The target is a SpoIIAA-like protein from Actinomycetota.

Target sequence: MLKRISGMPAGTFGFEAIGKVDDDDVEDTVAPVLRNHIAQGGKVRVLYLLGPRMRKYEADAFGEKVRSVAHHPSAYEKVAVVTDEEWLRPALRVLSVLAPGQIRGFPVSALDAAKSWVSEGFEERGRPLTTP

Starting nanobody, numbered sequentially along the chain: DVQLVESGGGLVQAGGSLRLSCAASGFTSSISIYYWGRQAPGKGREWVSGIIVDFDVKAYASSVKGRFTISRDNAKNTLYLQMNNLKPEDTALYYCAKLDFSRKKANLYWGQGTQVTVSS

Structure prediction before any mutation:
């Protein structure tokens, strides 16, 4: 499943992978949130936590995310992928060519750095809401 | 069974060229992502180049950009790495890898590698 992360910085979305992630998780949990944001004129700043609670990420779910970025790169401003999974790192390097400077991988230990990066430079009516 | 078999390595003088091949079989993934990596003696693995076949998206490490070209022959299901202007520091075991989700677990599948040795 993909569970929405609470307490994300202003202008950003976060999702945590828990157990098995399939294409229904992407379509039922992630897509409505991002589509609604885009419909309101926003660009997507999203963080995916693929941490120790994840057991499997299905090919169809991964393929759908790759196709989404490849077909609509202008809809995404920043995509953070937080994971210790070694199979993802080479894939993220190639995916970054589709959206230069917009896709970045982080180790799980760097979750806070990933949250800071995904919110970096966000302006809501002139100021980021990134300070207490 | 899934299989990746590299070929085309050898001994070459600095400034020379080699073309590596990677024959892939047994994969049924919904998206095709391949890469080339290398490992020099006493060093860790280094990512060299990658391709998303479906969209012909290619990426290169800064150390090889402009000298190496990744490509694929769809009819032969073969991945290539054209290596030009080779340097002694390019000496390594070169291997291809593929992401595969068609098994019980997502994994990178690796070939056994082909040795490239660049003499000065």

All structures and binding outcomes here are computed predictions, not measurements.

Problem: Does tryptophan in place of the binder's Phe101 hurt binding?

Solution: No, it is predicted to help, and the swap is kept. This CDR3 residue still rests against target Ala59, Phe62 and Trp87, but now also reaches Glu58 and hydrogen-bonds to the backbone of Tyr57. Tryptophan's larger ring and NH donor probably explain the gain. Binder Leu99 also gains contact with target Phe62, and binder Ala59 with target Val94.

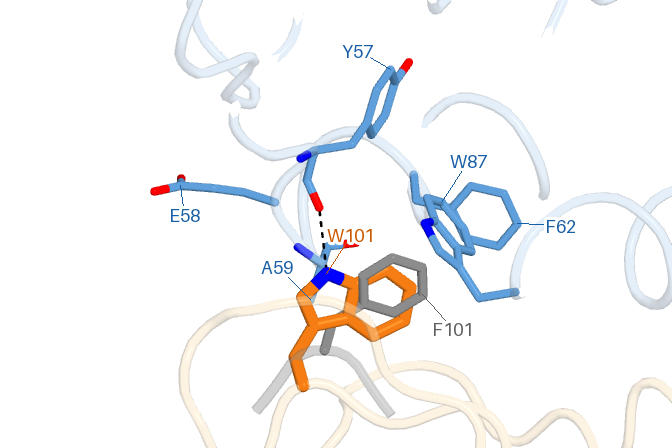
Tryptophan (orange) in place of Phe101 (gray), with target Tyr57, Glu58, Ala59, Phe62 and Trp87 in blue. Dashes in these pictures mark polar contacts in a single prediction; some don't hold up in repeat predictions, and the text doesn't count them.

Problem: Is the interaction likely to be reinforced by histidine in place of Phe55 and aspartate in place of Lys105?

Solution: No, it is predicted to be badly undermined. Phe55 in CDR2 lies against target Arg67 and Ala70, while Lys105 in CDR3 has no steady partner. The variant cannot be placed reliably. A smaller, more polar ring may cover that helix poorly, but either swap could be responsible.

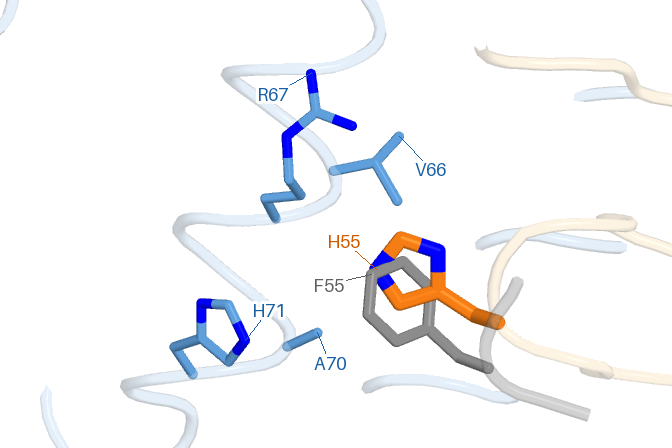
Histidine in place of Phe55, with target Val66, Arg67, Ala70 and His71.

Problem: What is the verdict on tryptophan in place of the binder's Ala59?

Solution: Strongly detrimental, by prediction. The alanine's methyl group, in CDR2, meets target Val94. With tryptophan no dependable binding arrangement emerges, which suggests too little room beside this helix.

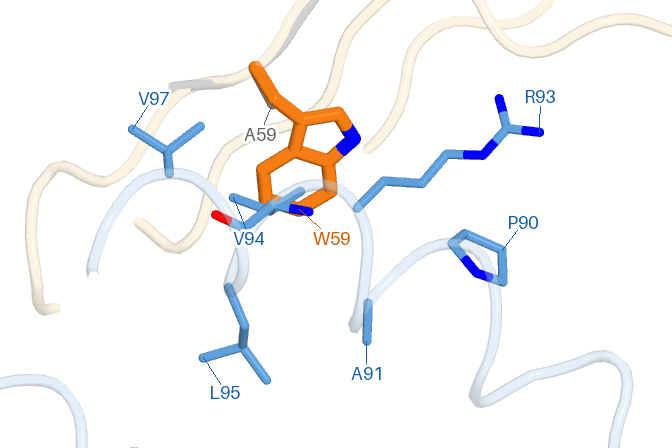
Tryptophan in place of binder Ala59, overlaid on the earlier pose near target Arg93, Val94 and Val97.

Problem: With leucine in place of Ile52, does the nanobody bind more tightly than the best design so far?

Solution: Yes, it is modelled to bind more tightly, and the swap carries forward. This CDR2 residue trades target Val94 and Leu95 for Val66, and binder Ile31 gains contact with target Gly63. Moving the side chain's branch point may fit the helix bearing Gly63 and Val66 better.

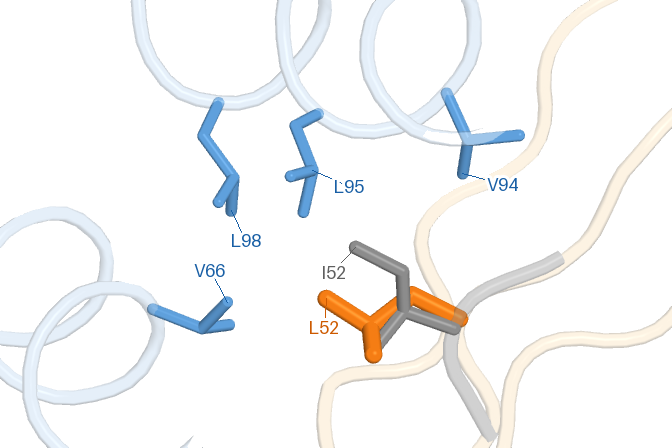
Leucine in place of Ile52, with target Val66, Val94, Leu95 and Leu98.

Problem: Would leucine in place of Ile31 and lysine in place of Leu99 hurt the binder's grip?

Solution: Yes, predicted binding weakens sharply. Ile31 in CDR1 touches target Gly63, and Leu99 in CDR3 sits against target Phe62 and Trp87. The variant has no trustworthy pose. Burying a charge near those rings is a plausible cause, though the swaps are not tested separately.

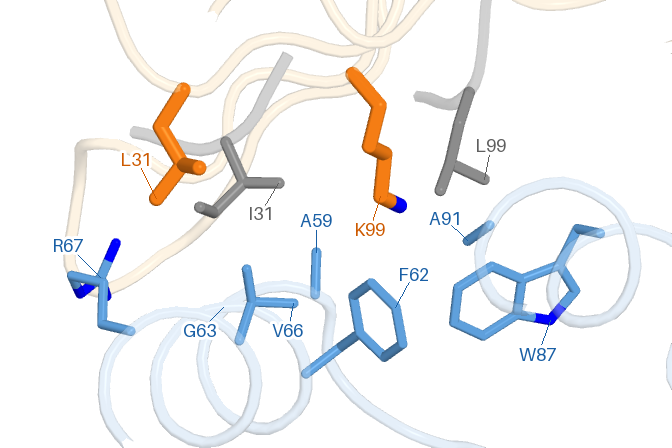
Leucine in place of Ile31 and lysine in place of Leu99, with target Phe62, Gly63 and Trp87.

Problem: Does phenylalanine in place of Trp101 improve binding, or is it a liability?

Solution: It is a large predicted liability. The reversal keeps contact with target Ala59, Phe62 and Trp87 but gives up Glu58 and the hydrogen bond to Tyr57. Binder Leu99 also loses target Phe62. This mirrors the first step and supports the value of tryptophan here.

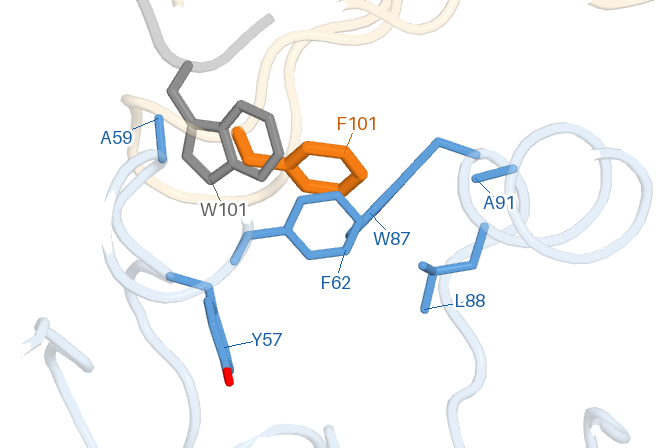
Phenylalanine in place of Trp101, with the earlier binder overlaid on the new pose near target Tyr57, Ala59, Phe62 and Trp87.

Problem: Do arginine in place of Tyr35 and isoleucine in place of Phe55 hurt binding?

Solution: Yes, computed binding suffers greatly. Tyr35 in CDR1 covers target Pro90, Ala91 and Val94 and hydrogen-bonds to the Ala91 backbone. Phe55 spans target Arg67, Ala70 and His71. The variant cannot be positioned with confidence. Losing either broad ring could be costly, as could bringing a charge to a nonpolar patch.

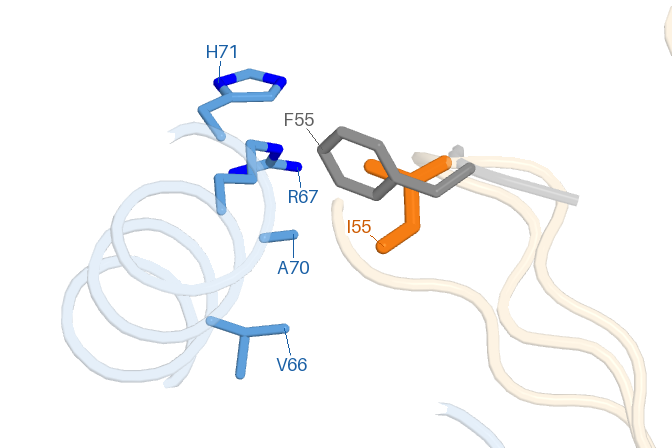
Isoleucine in place of Phe55, with target Val66, Arg67, Ala70 and His71.

Problem: Are tyrosines in place of Ser30 and Leu52 likely to reinforce the interaction?

Solution: No, they are expected to undermine it severely. Ser30 in CDR1 has no steady contact, whereas Tyr30 meets target Ala59 and Asp60, hydrogen-bonding to the latter. Tyr52 keeps target Val66 and adds Leu95. However, binder Ile33 loses target Phe62, and binder Phe55 loses target Arg67. The added bulk may displace more useful packing.

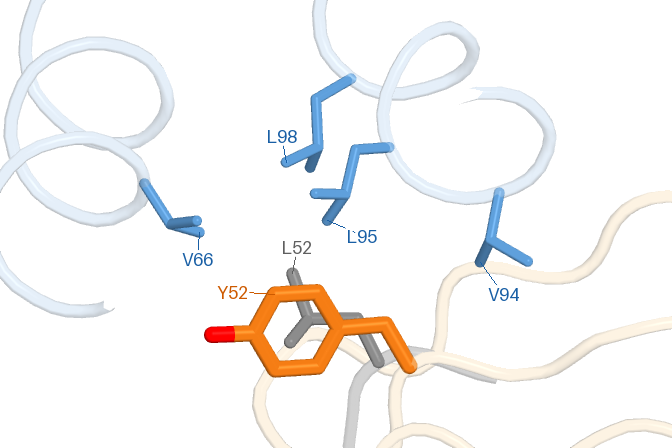
Tyrosine in place of Leu52, with target Val66, Val94, Leu95 and Leu98.

Problem: What is the verdict on glutamine in place of binder Ala59 and phenylalanine in place of Ala106?

Solution: The prediction is strongly detrimental. Binder Ala59 touches target Val94, and Ala106 in CDR3 touches target Trp87. No reliable complex emerges with the larger residues. Crowding would fit the earlier tryptophan result at position 59, but neither swap can be singled out.

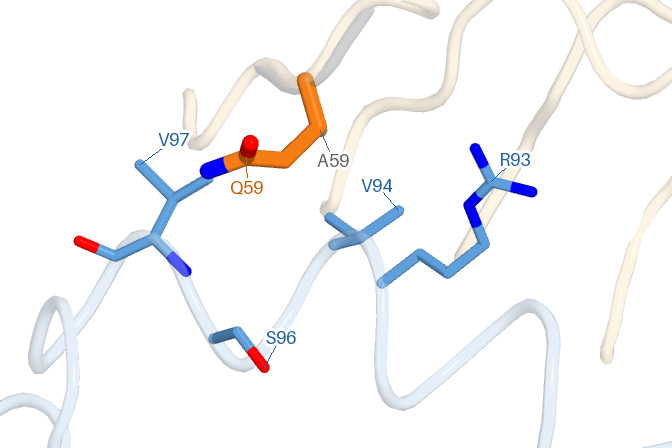
Glutamine in place of binder Ala59, overlaid on the earlier pose near target Arg93, Val94 and Val97.

Problem: Does alanine in place of Ser30 give tighter binding than the best design so far?

Solution: No, modelled binding is much looser. Alanine only grazes target Asp60, and binder Leu99 loses target Phe62. Since the serine has no steady target contact, direct contacts do not explain so large a drop.

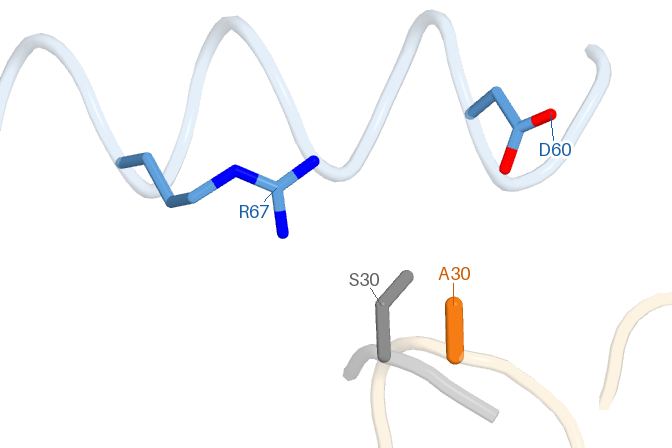
Alanine in place of Ser30, with target Asp60 and Arg67.

Problem: Would tyrosine in place of Leu99 hurt the binder's grip?

Solution: Yes, the predicted grip is far weaker. Leucine nestles against target Phe62 and Trp87, while the tyrosine variant finds no convincing pose. Together with the lysine-containing variant, this suggests a site suited to a compact, nonpolar side chain.

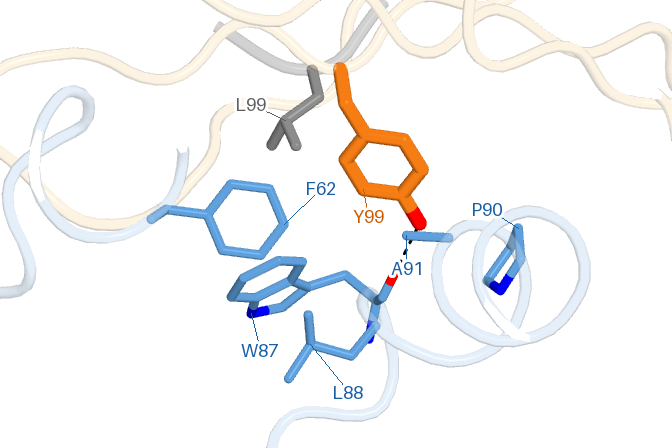
Tyrosine in place of Leu99, with target Phe62, Trp87 and Ala91.

Problem: Is glycine in place of Ser30 an improvement or a liability?

Solution: It is a major computed liability. Glycine merely brushes target Ala59, while binder Ile33 and Leu99 both lose target Phe62. With the tyrosine, alanine and glycine variants all faring poorly, serine may act indirectly by shaping CDR1.

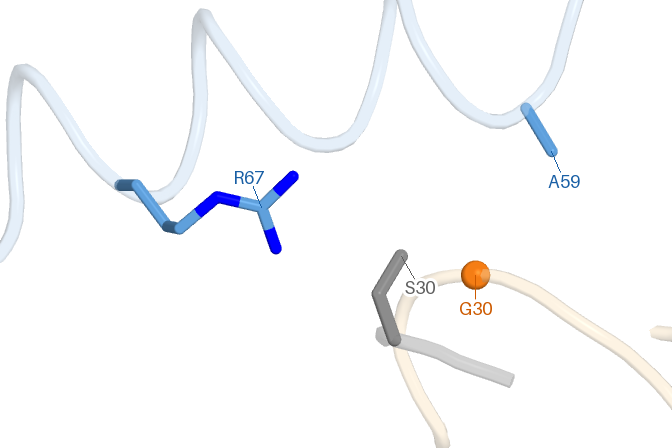
Glycine in place of Ser30, with target Ala59 and Arg67.

Problem: Do phenylalanines in place of Tyr35 and Leu52 hurt binding?

Solution: Yes, predicted binding suffers, though less than in the preceding step. Phe35 retains target Pro90, Ala91 and Val94 but lacks the hydroxyl that bonds to the Ala91 backbone. Phe52 keeps target Val66 and adds Leu95. Binder Phe55 gains target Val66, while Leu99 loses target Phe62. Either the missing hydrogen bond or the bulk at position 52 could account for the decline.

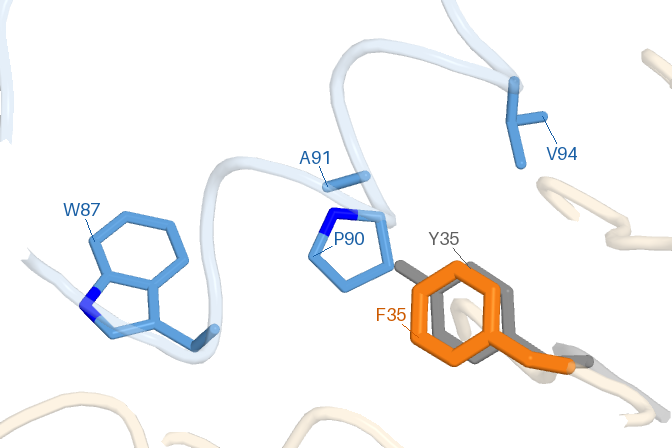
Phenylalanine in place of Tyr35, with target Trp87, Pro90, Ala91 and Val94.

Problem: Is the interaction likely to be reinforced by valine in place of Ile51 and glycine in place of Lys105?

Solution: Yes, reinforcement is predicted, and both swaps are kept. Before and after, position 51 in CDR2 only skims target Val94, and position 105 only skims target Lys56. Binder Arg103 gains a backbone hydrogen bond to Lys56, while Trp101 loses target Trp87. Glycine may let CDR3 adjust, or relieve repulsion between the lysines, but the credit belongs to the pair.

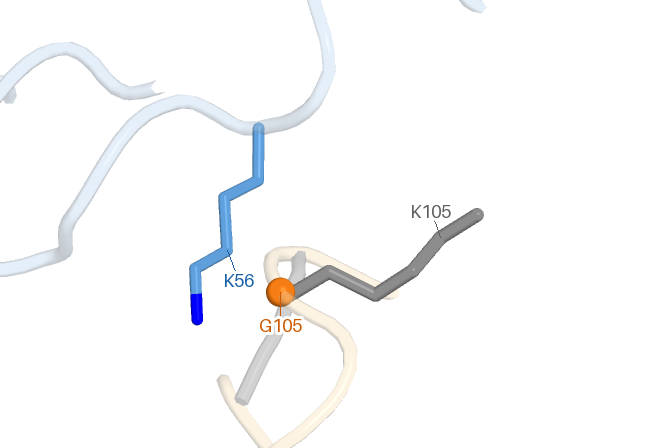
Glycine in place of Lys105, with target Lys56.

Problem: Would threonine in place of Ile33 hurt the binder's grip?

Solution: Yes, it is expected to weaken binding greatly. Ile33 in CDR1 leans on target Phe62, and the variant cannot be placed dependably. Threonine is probably too small and polar to cover that ring.

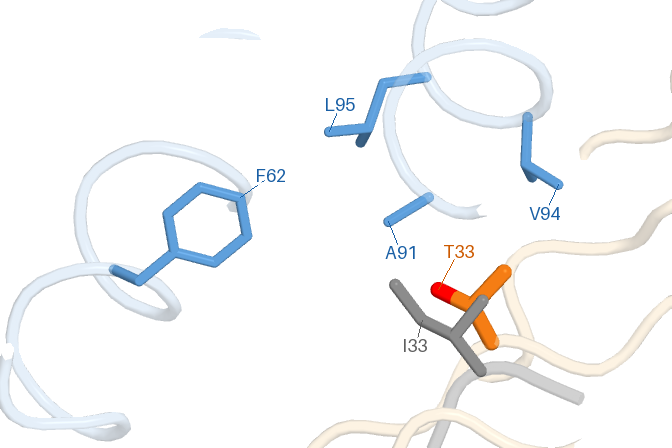
Threonine in place of Ile33, with target Phe62, Ala91, Val94 and Leu95.

The best design overall carries Val51, Leu52, Trp101 and Gly105. It is predicted to bind far better than the start, with moderate confidence in its interface.

Final sequence: DVQLVESGGGLVQAGGSLRLSCAASGFTSSISIYYWGRQAPGKGREWVSGVLVDFDVKAYASSVKGRFTISRDNAKNTLYLQMNNLKPEDTALYYCAKLDWSRKGANLYWGQGTQVTVSS

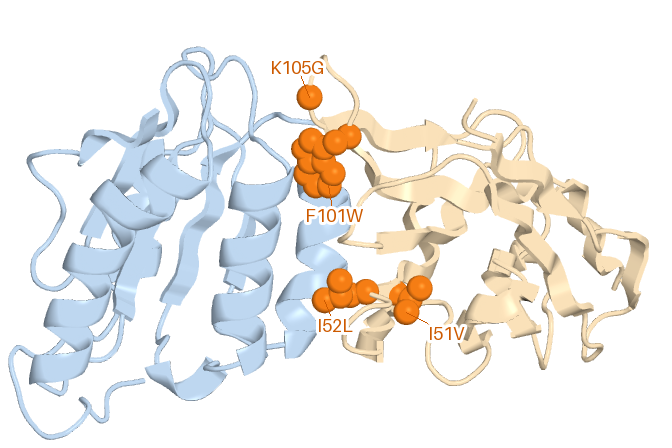
The final complex, with the target pale blue, the binder pale orange and the changed side chains as orange spheres.

The predictions favor a binder that covers the target's helices with closely fitting, mostly nonpolar side chains. Trp101 and Tyr35 combine ring packing with hydrogen bonds to the target backbone. Ile31, Ile33 and Leu99 gather around target Phe62, while Leu99, Ala106 and Leu108 meet target Trp87. Phe55 covers target Arg67, Ala70 and His71, and binder Trp47, Val57 and Ala59 line the stretch from target Pro90 to Leu98.

They also favor a small residue at binder position 59, serine at 30, leucine at 52, and Val51 paired with Gly105. They disfavor phenylalanine at 101, threonine at 33 and tyrosine at 99. On the weaker evidence of paired swaps, they also disfavor aromatic rings at 52, charges at 35 or 99, bulk at 106 and replacing Phe55.